Fitting a nanobody to a DUF167 domain

The site posed a problem of mixed chemistry. Its strands carried leucine, valine and isoleucine among arginines and lysines, while its loops added acidic residues and serine. A binder had to cover the nonpolar groups without leaving the charged ones cut off from both water and a partner.

The target was a DUF167 domain-containing protein from unclassified Elusimicrobiota, possibly one domain of it: MPERLVRLKVHPGSSSDRLERRGPDHYEAWVRAPALQGRANEAVLRLLRRDEAFAGKRLRLIKGALSPSKIVSVL

The starting binder was a 122-residue nanobody: QVQLQESGGGLVQPGGSLRLSCAASGFISGIYPMSWVRQAPGEGREWVSSILVDSGSTYYDDSVKGRFTIARDNVKNTLYLLMDSLKSDDTAVYYCTTFVWNEDRDEFEDVWGQGTQVTVSS

The predicted pose of the binder on its target:
């Protein structure tokens, strides 16, 4: 139930979708989606949801909507 | 500006216990994880444990699970690491770390303390 905050570094426009764990609260993500109108943001959240660490959890972007650096809340 | 200061390290025999403290100053309202990270001589940094400040949820590396306990005093803004059943492999400099969000740069910033030495003698 309590909110968990995770920091994220995003690389949009990549050749593939990939997620790397840098620590329990730190991830790096590569997404094919471009950095346009939140497309990369949507793709990143989708990529996180597929990872076992975030399966079944609600994710919200709370900081860095226009930045490659982001904070995501995990409920 | 957030500053972190660790204390409580020392020399201890195998099987012994220590309590590390990390005093945070200037860190008032950021609801960000706080963590312990360790570095043994000639090794890379190894994450040990984290606590979510607002929820109190705790996380541990498998190598310390069941032996170490992370806790936070919200009033004193102090992070603790209780280390029991210490082994020689636990010998390292232990760092307290967190991150904050810089609104002007739209970027997170790492904050590290200076570290405290834990030595488990064989």
């Amino acid at each position: 139930m309590p909110e968990r905050l995770v920091r994220l570094k995003v690389h949009p426009g990549s050749s593939s979708d990939r997620l790397e764990r840098r620590g329990p609260d730190h991830y790096e993500a590569w997404v094919r989606a471009p950095a346009l109108q939140g497309r990369a943001n949507e793709a990143v959240l989708r990529l996180l949801r597929r990872d076992e660490a975030f399966a079944g959890k609600r994710l919200r972007l709370i900081k860095g909507a226009l930045s490659p650096s982001k904070i995501v809340s995990v409920l | 500006q957030v500053q972190l200061q660790e204390s409580g390290g020392g020399l201890v025999q195998p099987g012994g216990s220590l309590r590390l403290s990390c005093a945070a100053s200037g860190f008032i309202s950021g609801i960000y994880p706080m963590s312990w990270v360790r570095q043994a001589p000639g090794e890379g940094r190894e994450w040990v444990s984290s606590i979510l400040v607002d929820s109190g949820s705790t996380y541990y590396d498998d190598s310390v699970k069941g032996r170490f306990t992370i806790a936070r005093d919200n009033v004193k803004n102090t992070l603790y690491l209780l280390m029991d059943s210490l082994k020689s492999d636990d010998t390292a400099v232990y760092y307290c770390t967190t991150f904050v969000w810089n609104e002007d740069r739209d970027e997170f910033e790492d904050v590290w303390g200076q570290g405290t030495q834990v030595t488990v003698s064989s």

Numbering runs sequentially along each chain and follows no antibody scheme. All structures and changes in binding were predicted by computation, and none was confirmed by measurement. Each trial applied several swaps to the best binder so far, called the baseline, mostly in its recognition loops, CDR1, CDR2 and CDR3.

Trial 1. Given Pro33Lys, Ser50Leu, Asp54Lys and Asp110Tyr, binding was expected to be greatly diminished. In CDR1, Pro33 had rested on target Asp25. In CDR2, Ser50 had grazed target Pro24, and Asp54 had sat near the like-charged target Glu3. The variant could not be placed reliably, but any relief of that repulsion may have been outweighed by losing the CDR3 salt bridge from Asp110 to target Arg7.

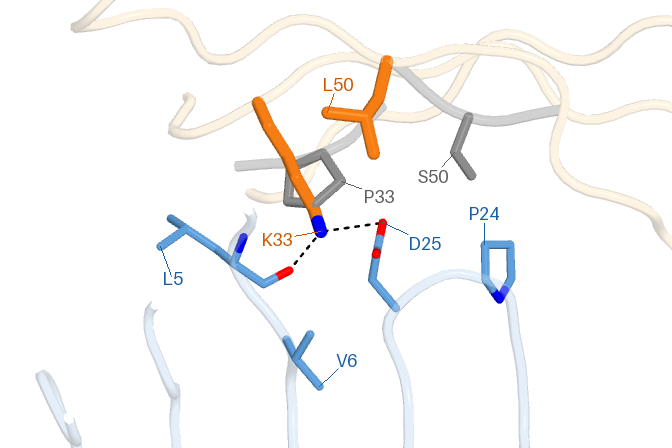
Pro33Lys and Ser50Leu are shown with old side chains in gray, new ones in orange, and target Leu5, Val6, Pro24 and Asp25 in blue. Dashes in these pictures mark polar contacts in a single prediction; some don't hold up in repeat predictions, and the text doesn't count them.

Trial 2. For Tyr32Met, Ser50Ile, Phe99Asp and Phe108Asp, the prediction was sharply reduced binding. Tyr32 in CDR1 had covered target Leu5 and Ile71, while the CDR3 phenylalanines had together lain against target Arg7, Leu8, Ser69 and Ile71. No dependable complex emerged. Aspartates might seem suited to a nearby arginine, but they probably could not replace the broad packing surface of the rings.

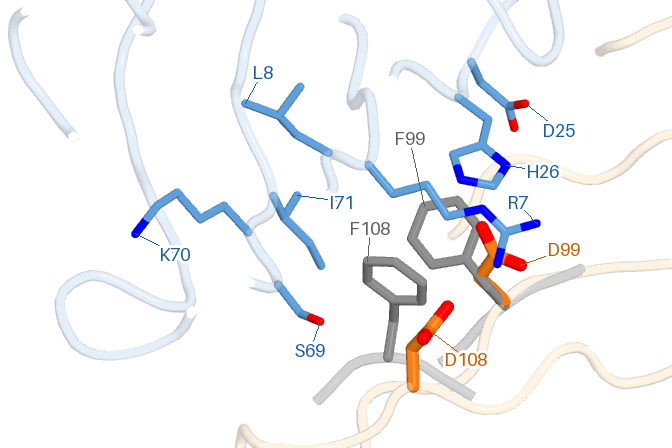
Phe108Asp and Phe99Asp are overlaid on the earlier pose, near target Arg7, Leu8, Ser69 and Ile71.

Trial 3. Ser55Val and Trp101Thr lowered predicted affinity by a large margin. Ser55 in CDR2 had touched target Pro2, and Trp101 in CDR3 had spread across target Lys63, Gly64, Ser69, Lys70 and Ile71. Threonine cannot span what an indole ring does, which suggested a cause, although the new geometry was uncertain and valine may have contributed.

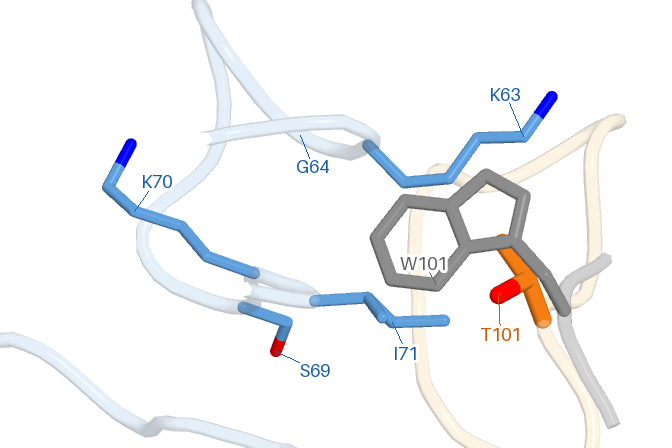
Trp101Thr is overlaid on the earlier pose, beside target Lys63, Gly64, Ser69, Lys70 and Ile71.

Trial 4. With Phe99Leu and Glu107Asp, the modelled interface was likely worse than the baseline's. Phe99 had packed against target Arg7 and Ile71. Glu107, also in CDR3, had formed a salt bridge to target Lys9 and a hydrogen bond to target Ser69. Both swaps shortened a side chain, and without a trustworthy pose neither could be singled out.

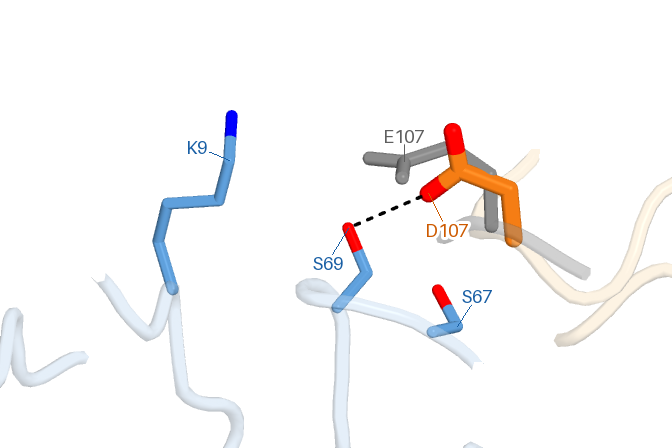
Glu107Asp is shown with target Lys9, Ser67 and Ser69.

Trial 5. Given Pro33His and Asp106Leu, weaker binding was expected. Pro33 had met target Asp25, and Asp106 in CDR3 had leaned on target Ser67 and made a backbone hydrogen bond to it. Such a bond can survive a change of side chain, so the old contacts did not readily explain the loss, and the new ones were unresolved.

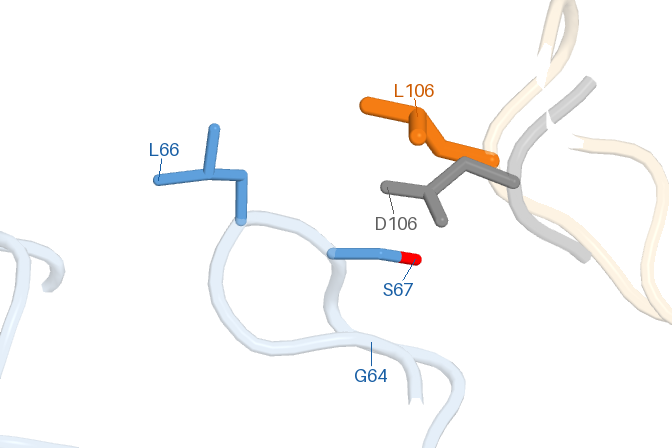
Asp106Leu is shown with target Gly64, Leu66 and Ser67.

Trial 6. For Ile31Tyr and Asp110Trp, the prediction was much weaker binding. Ile31 in CDR1 had only brushed target Leu5, whereas Asp110 had paired with target Arg7. Tryptophan can stack on arginine but cannot balance its charge. The missing salt bridge was thus a plausible cause, though no reliable structure showed it.

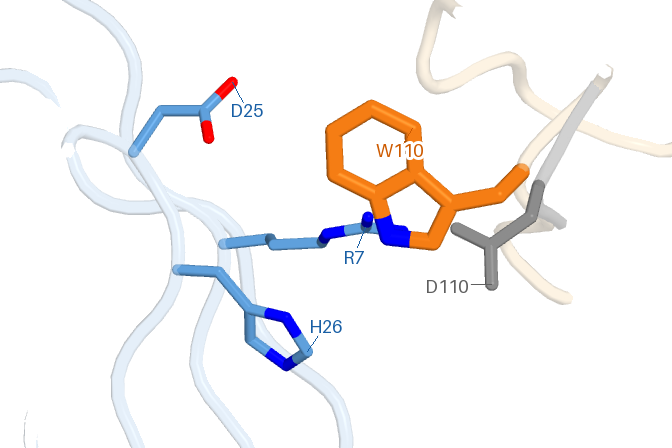
Asp110Trp is overlaid on the earlier pose, near target Arg7, Asp25 and His26.

Trial 7. Leu52Asp and Glu103Val lowered computed affinity. Leu52 in CDR2 had lain along target Arg4, and Glu103 in CDR3 had formed a salt bridge with target Lys63. Valine could not keep that ion pair, and the uncertain placement of the variant gave no evidence that Asp52 made one in exchange.

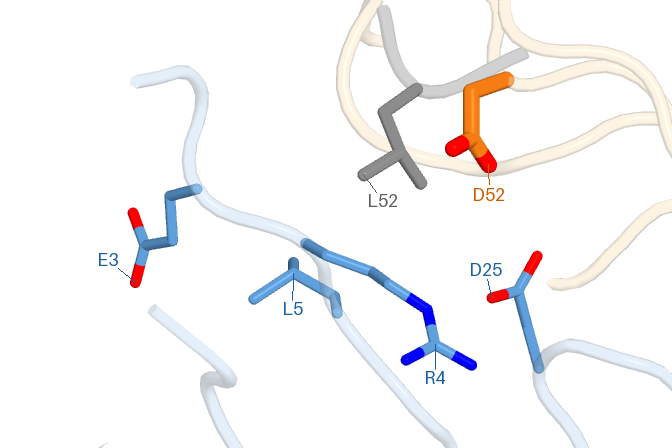
Leu52Asp is shown with target Glu3, Arg4, Leu5 and Asp25.

Trial 8. With Tyr32Leu, Tyr59Asp, Trp101Phe and Asp110Tyr, the modelled interface was likely far worse than the baseline's. Tyr59 in CDR2 had scarcely reached target Arg4. The other swaps shrank two side chains lying on target Ile71 and removed the charge facing target Arg7. No convincing pose was found, and packing and charge pairing may both have suffered.

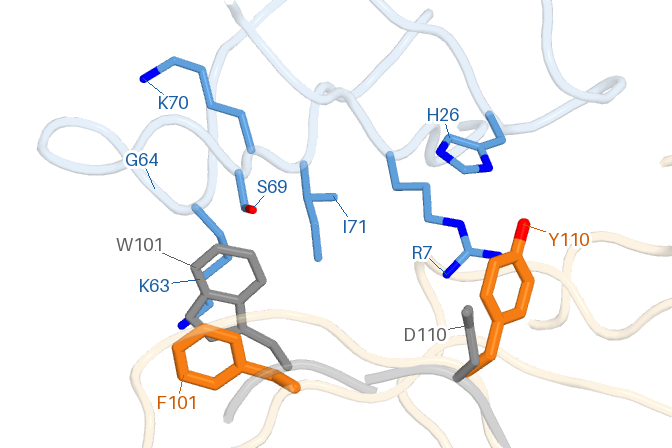
Trp101Phe and Asp110Tyr are overlaid on the earlier pose, near target Arg7, Lys63, Ser69 and Ile71.

Trial 9. Given Asp106His and Glu107Tyr, binding was expected to diminish. The original acidic pair had engaged target Ser67, Ser69 and Lys9. The new rings could not be located with confidence, but they added bulk and removed negative charge, which may have suited this polar patch poorly. The starting design remained the baseline.

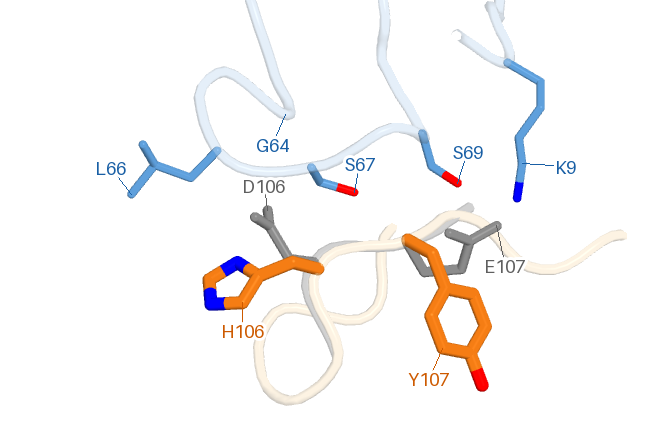
Asp106His and Glu107Tyr are shown with target Lys9, Ser67 and Ser69.

Trial 10. For Phe99Trp and Phe108Val, the prediction was enhanced binding. Trp99 kept the contacts with target Arg7 and Ile71 and extended to target Leu5, Val6 and Asp25. It also hydrogen-bonded to that aspartate, as an indole can and a phenyl ring cannot. Val108 retained target Arg7 but gave up target Leu8 and Ser69. Wider coverage at one position may have complemented reduced bulk at the other. Both swaps entered the baseline.

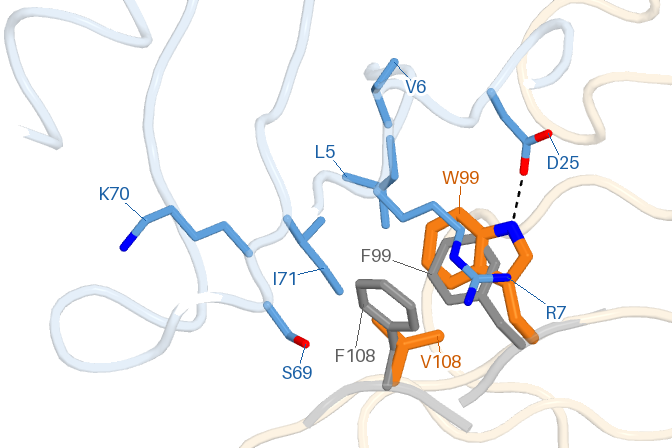
Phe99Trp and Phe108Val are shown with target Leu5, Val6, Arg7, Asp25 and Ile71.

Trial 11. Trp99Leu and Trp101Gln greatly lowered predicted affinity. The two tryptophans had covered the target strand from Leu5 to Arg7 and the patch around target Lys63 and Ile71. The variant had no well-defined pose, consistent with smaller side chains failing to fill the space over these strands.

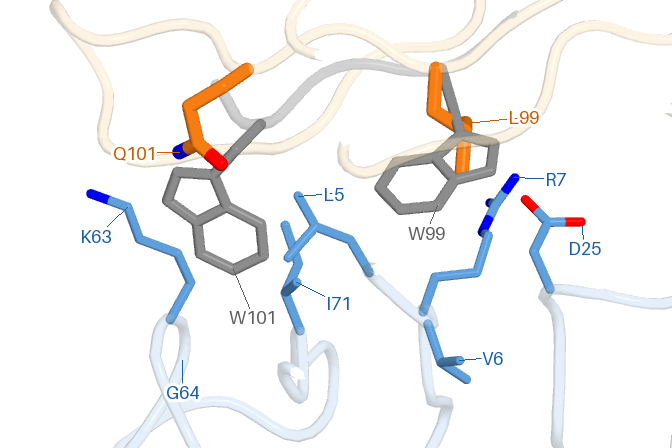
Trp99Leu and Trp101Gln are overlaid on the earlier pose, near target Leu5, Arg7, Lys63 and Ile71.

Trial 12. With Leu52Phe, Asp106Met, Val108Thr and Asp110Asn, the computed interface was likely much poorer than the baseline's. Leu52 had contacted target Arg4, Asp106 target Ser67, and both Val108 and Asp110 target Arg7. Threonine and asparagine roughly preserved shape, but one added polarity and the other removed charge. That may have loosened the hold on the arginine, though four swaps and a doubtful pose left the cause open.

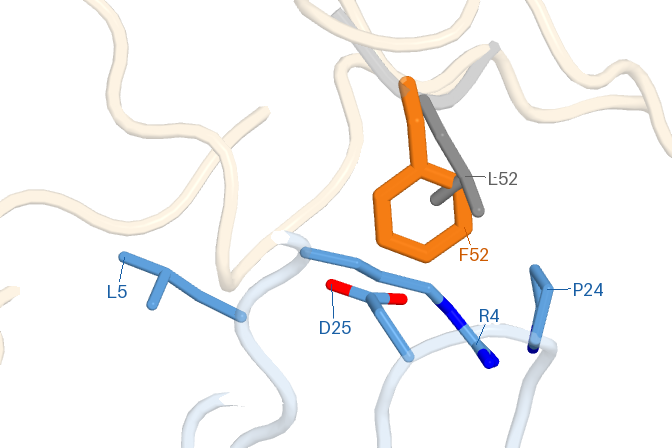
Leu52Phe is overlaid on the earlier pose, beside target Arg4, Leu5, Pro24 and Asp25.

Trial 13. Given Leu52Thr and Glu107Asp, improved binding was expected. Thr52 still rested on target Arg4. In this baseline Glu107 had hardly touched target Ser69, whereas the shorter Asp107 hydrogen-bonded to it, perhaps offsetting the loss of Trp99's bond and packing with target Asp25. Glu107Asp had also appeared in the unfavorable trial 4, so the accompanying residues evidently mattered. Both swaps were carried forward.

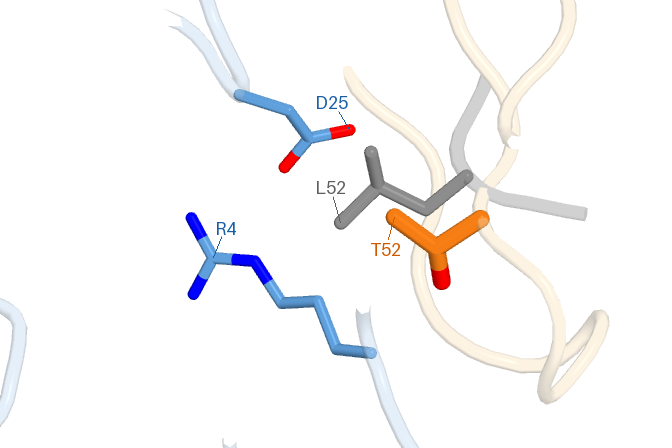
Leu52Thr is shown with target Arg4 and Asp25.

Trial 14. For Pro33Tyr and Asp54Leu, the prediction was essentially unchanged binding. Tyr33 packed against target Leu5 and hydrogen-bonded to target Asp25, while position 54 lost its contact with target Pro2. The binder shifted, bringing Tyr32 onto target Ile62, Lys63 and Ile71 but taking Trp99 off target Ile71 and Trp101 off target Lys70. Gains and losses apparently cancelled, and neither swap was kept.

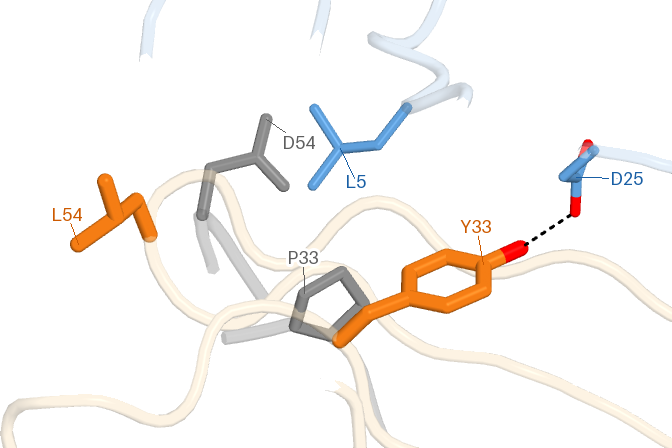
Pro33Tyr and Asp54Leu are shown with target Leu5 and Asp25, the old binder overlaid on the new pose.

Trial 15. Trp99Phe and Val108Phe, which restored the original phenylalanines, lowered modelled affinity. Phe99 held target Arg7 and Ile71 but no longer reached target Leu5. Phe108 and Asp107 both gained packing against target Ser69, seemingly too little to compensate. This supported the pair adopted in trial 10 without separating its members, and the baseline stood.

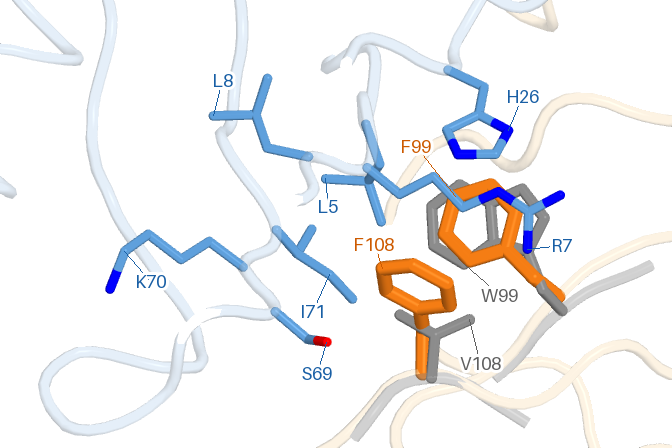
Trp99Phe and Val108Phe are shown with target Leu5, Arg7, Ser69 and Ile71.

Trial 16. With Ile31Pro, Ser50Thr, Asp54Asn and Asp106Ser, the modelled interface was likely better than the baseline's. Pro31 and Thr50 kept their predecessors' contacts with target Leu5 and Pro24, and Ser106 kept the backbone hydrogen bond to target Ser67. Asn54 only skimmed the target's first three residues, but its neutrality may have eased repulsion from target Glu3. Trp99 regained its bond and packing with target Asp25, while Trp101 left target Lys70. All four swaps were adopted.

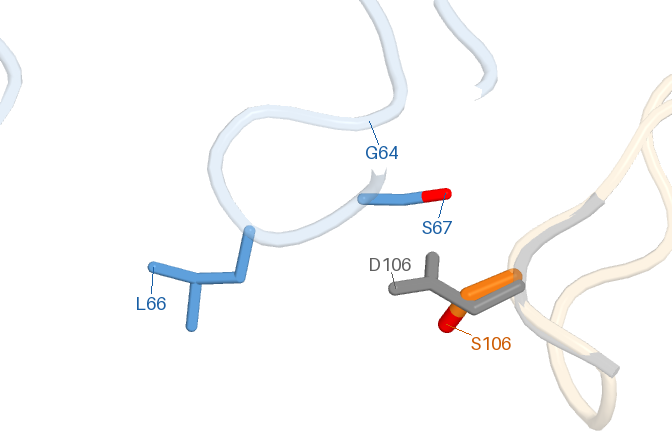
Asp106Ser is shown with target Gly64, Leu66 and Ser67.

Trial 17. Pro31Ile and Pro33Leu raised predicted affinity. The binder shifted, and Leu33 settled on target Leu5, while the restored Ile31 made no steady contact. Thr52 also reached that leucine, and Tyr32 gained target Lys63 and Ile71. Better nonpolar packing may have outweighed the losses, which were Tyr59's contact with target Pro24 and Trp99's hydrogen bond to target Asp25 and contact with target Ile71. Both swaps joined the baseline.

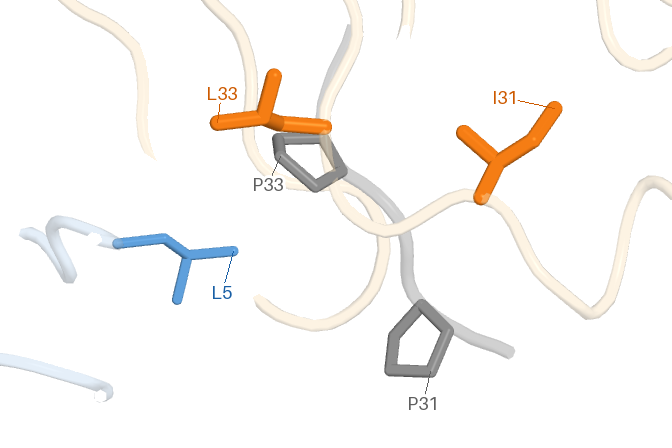
Pro33Leu and Pro31Ile are shown with target Leu5, the old binder overlaid on the new pose.

Trial 18. Given Ser55Asp, Trp99Tyr, Ser106Asp and Val108Phe, far weaker binding was expected. Ser55 had hydrogen-bonded to target Glu3, which an aspartate would tend to repel, and Ser106 had bonded to target Ser67 through the backbone. Trp99 and Val108 had both fitted against target Arg7, so resizing them may also have been costly. No secure pose was available to check either inference, and the swaps were dropped.

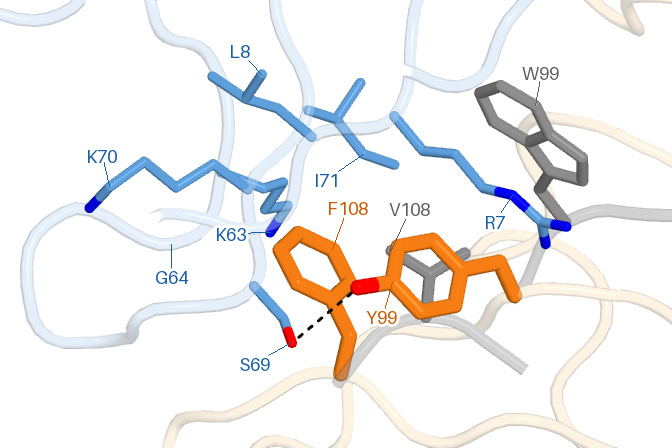
Trp99Tyr and Val108Phe are shown with target Arg7, Leu8, Ser69 and Ile71.

Trial 19. For Trp101Ser, Glu103Gly, Asp107His and Val108Tyr, the prediction was severely reduced binding. The swaps removed both the ring and the salt bridge at target Lys63, replaced the hydrogen-bond partner of target Ser69, and added bulk where valine had met target Arg7 and Ile71. The resulting arrangement was unclear, but much of the CDR3 surface was probably disrupted. The baseline was retained.

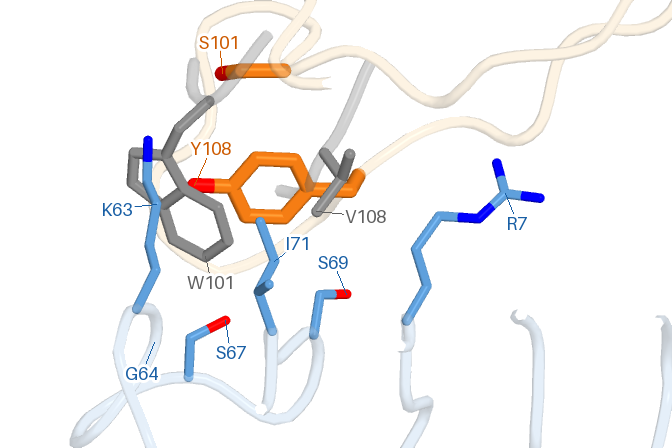
Val108Tyr and Trp101Ser are shown with target Arg7, Lys63, Ser69 and Ile71.

The best design overall came from trial 17. It had a confidently modelled interface and was predicted to bind far better than the start, from which it differed by Pro33Leu, Ser50Thr, Leu52Thr, Asp54Asn, Phe99Trp, Asp106Ser, Glu107Asp and Phe108Val.

Its sequence was: QVQLQESGGGLVQPGGSLRLSCAASGFISGIYLMSWVRQAPGEGREWVSTITVNSGSTYYDDSVKGRFTIARDNVKNTLYLLMDSLKSDDTAVYYCTTWVWNEDRSDVEDVWGQGTQVTVSS

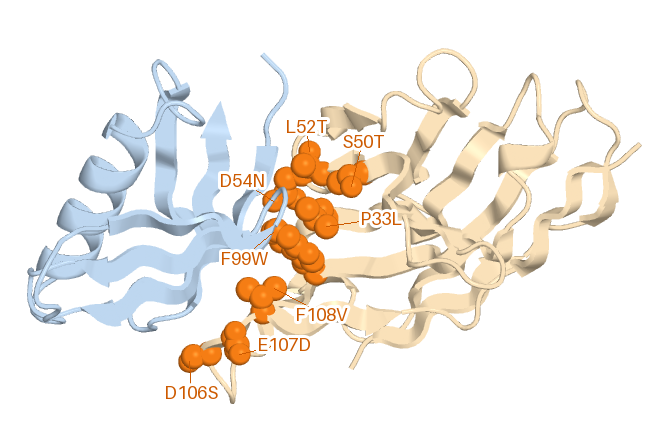
The final complex is shown with the target in pale blue, the binder in pale orange, and side chains that differ from the start as orange spheres.

The predictions favored a binder whose CDR3 laid large rings over the target's strands and set acids beside its basic residues. Trp99 covered target Leu5, Val6, Arg7 and Asp25, and Trp101 covered the patch around target Lys63 and Ile71. Asp110 paired with target Arg7, and Glu103 with target Lys63. Alongside Trp99, compact Val108 packed against target Arg7 and Ile71 and made a backbone hydrogen bond to the arginine.

Around this core, the favored design placed Leu33 and Thr52 on target Leu5, Tyr32 on target Lys63 and Ile71, and Tyr59 on target Arg4. Small polar residues supplied hydrogen bonds, from Ser55 and Ser57 to target Glu3, from Ser106 through the backbone to target Ser67, and from Asp107 to target Ser69.

The predictions argued most strongly against shrinking Trp101 or removing the charge of Asp110, since every variant that did either fared far worse. They also disfavored losing Glu103, putting smaller residues at binder position 99, and introducing acids at binder positions 52 or 55. Because no swap was tested alone, each of these preferences remained an inference from combinations.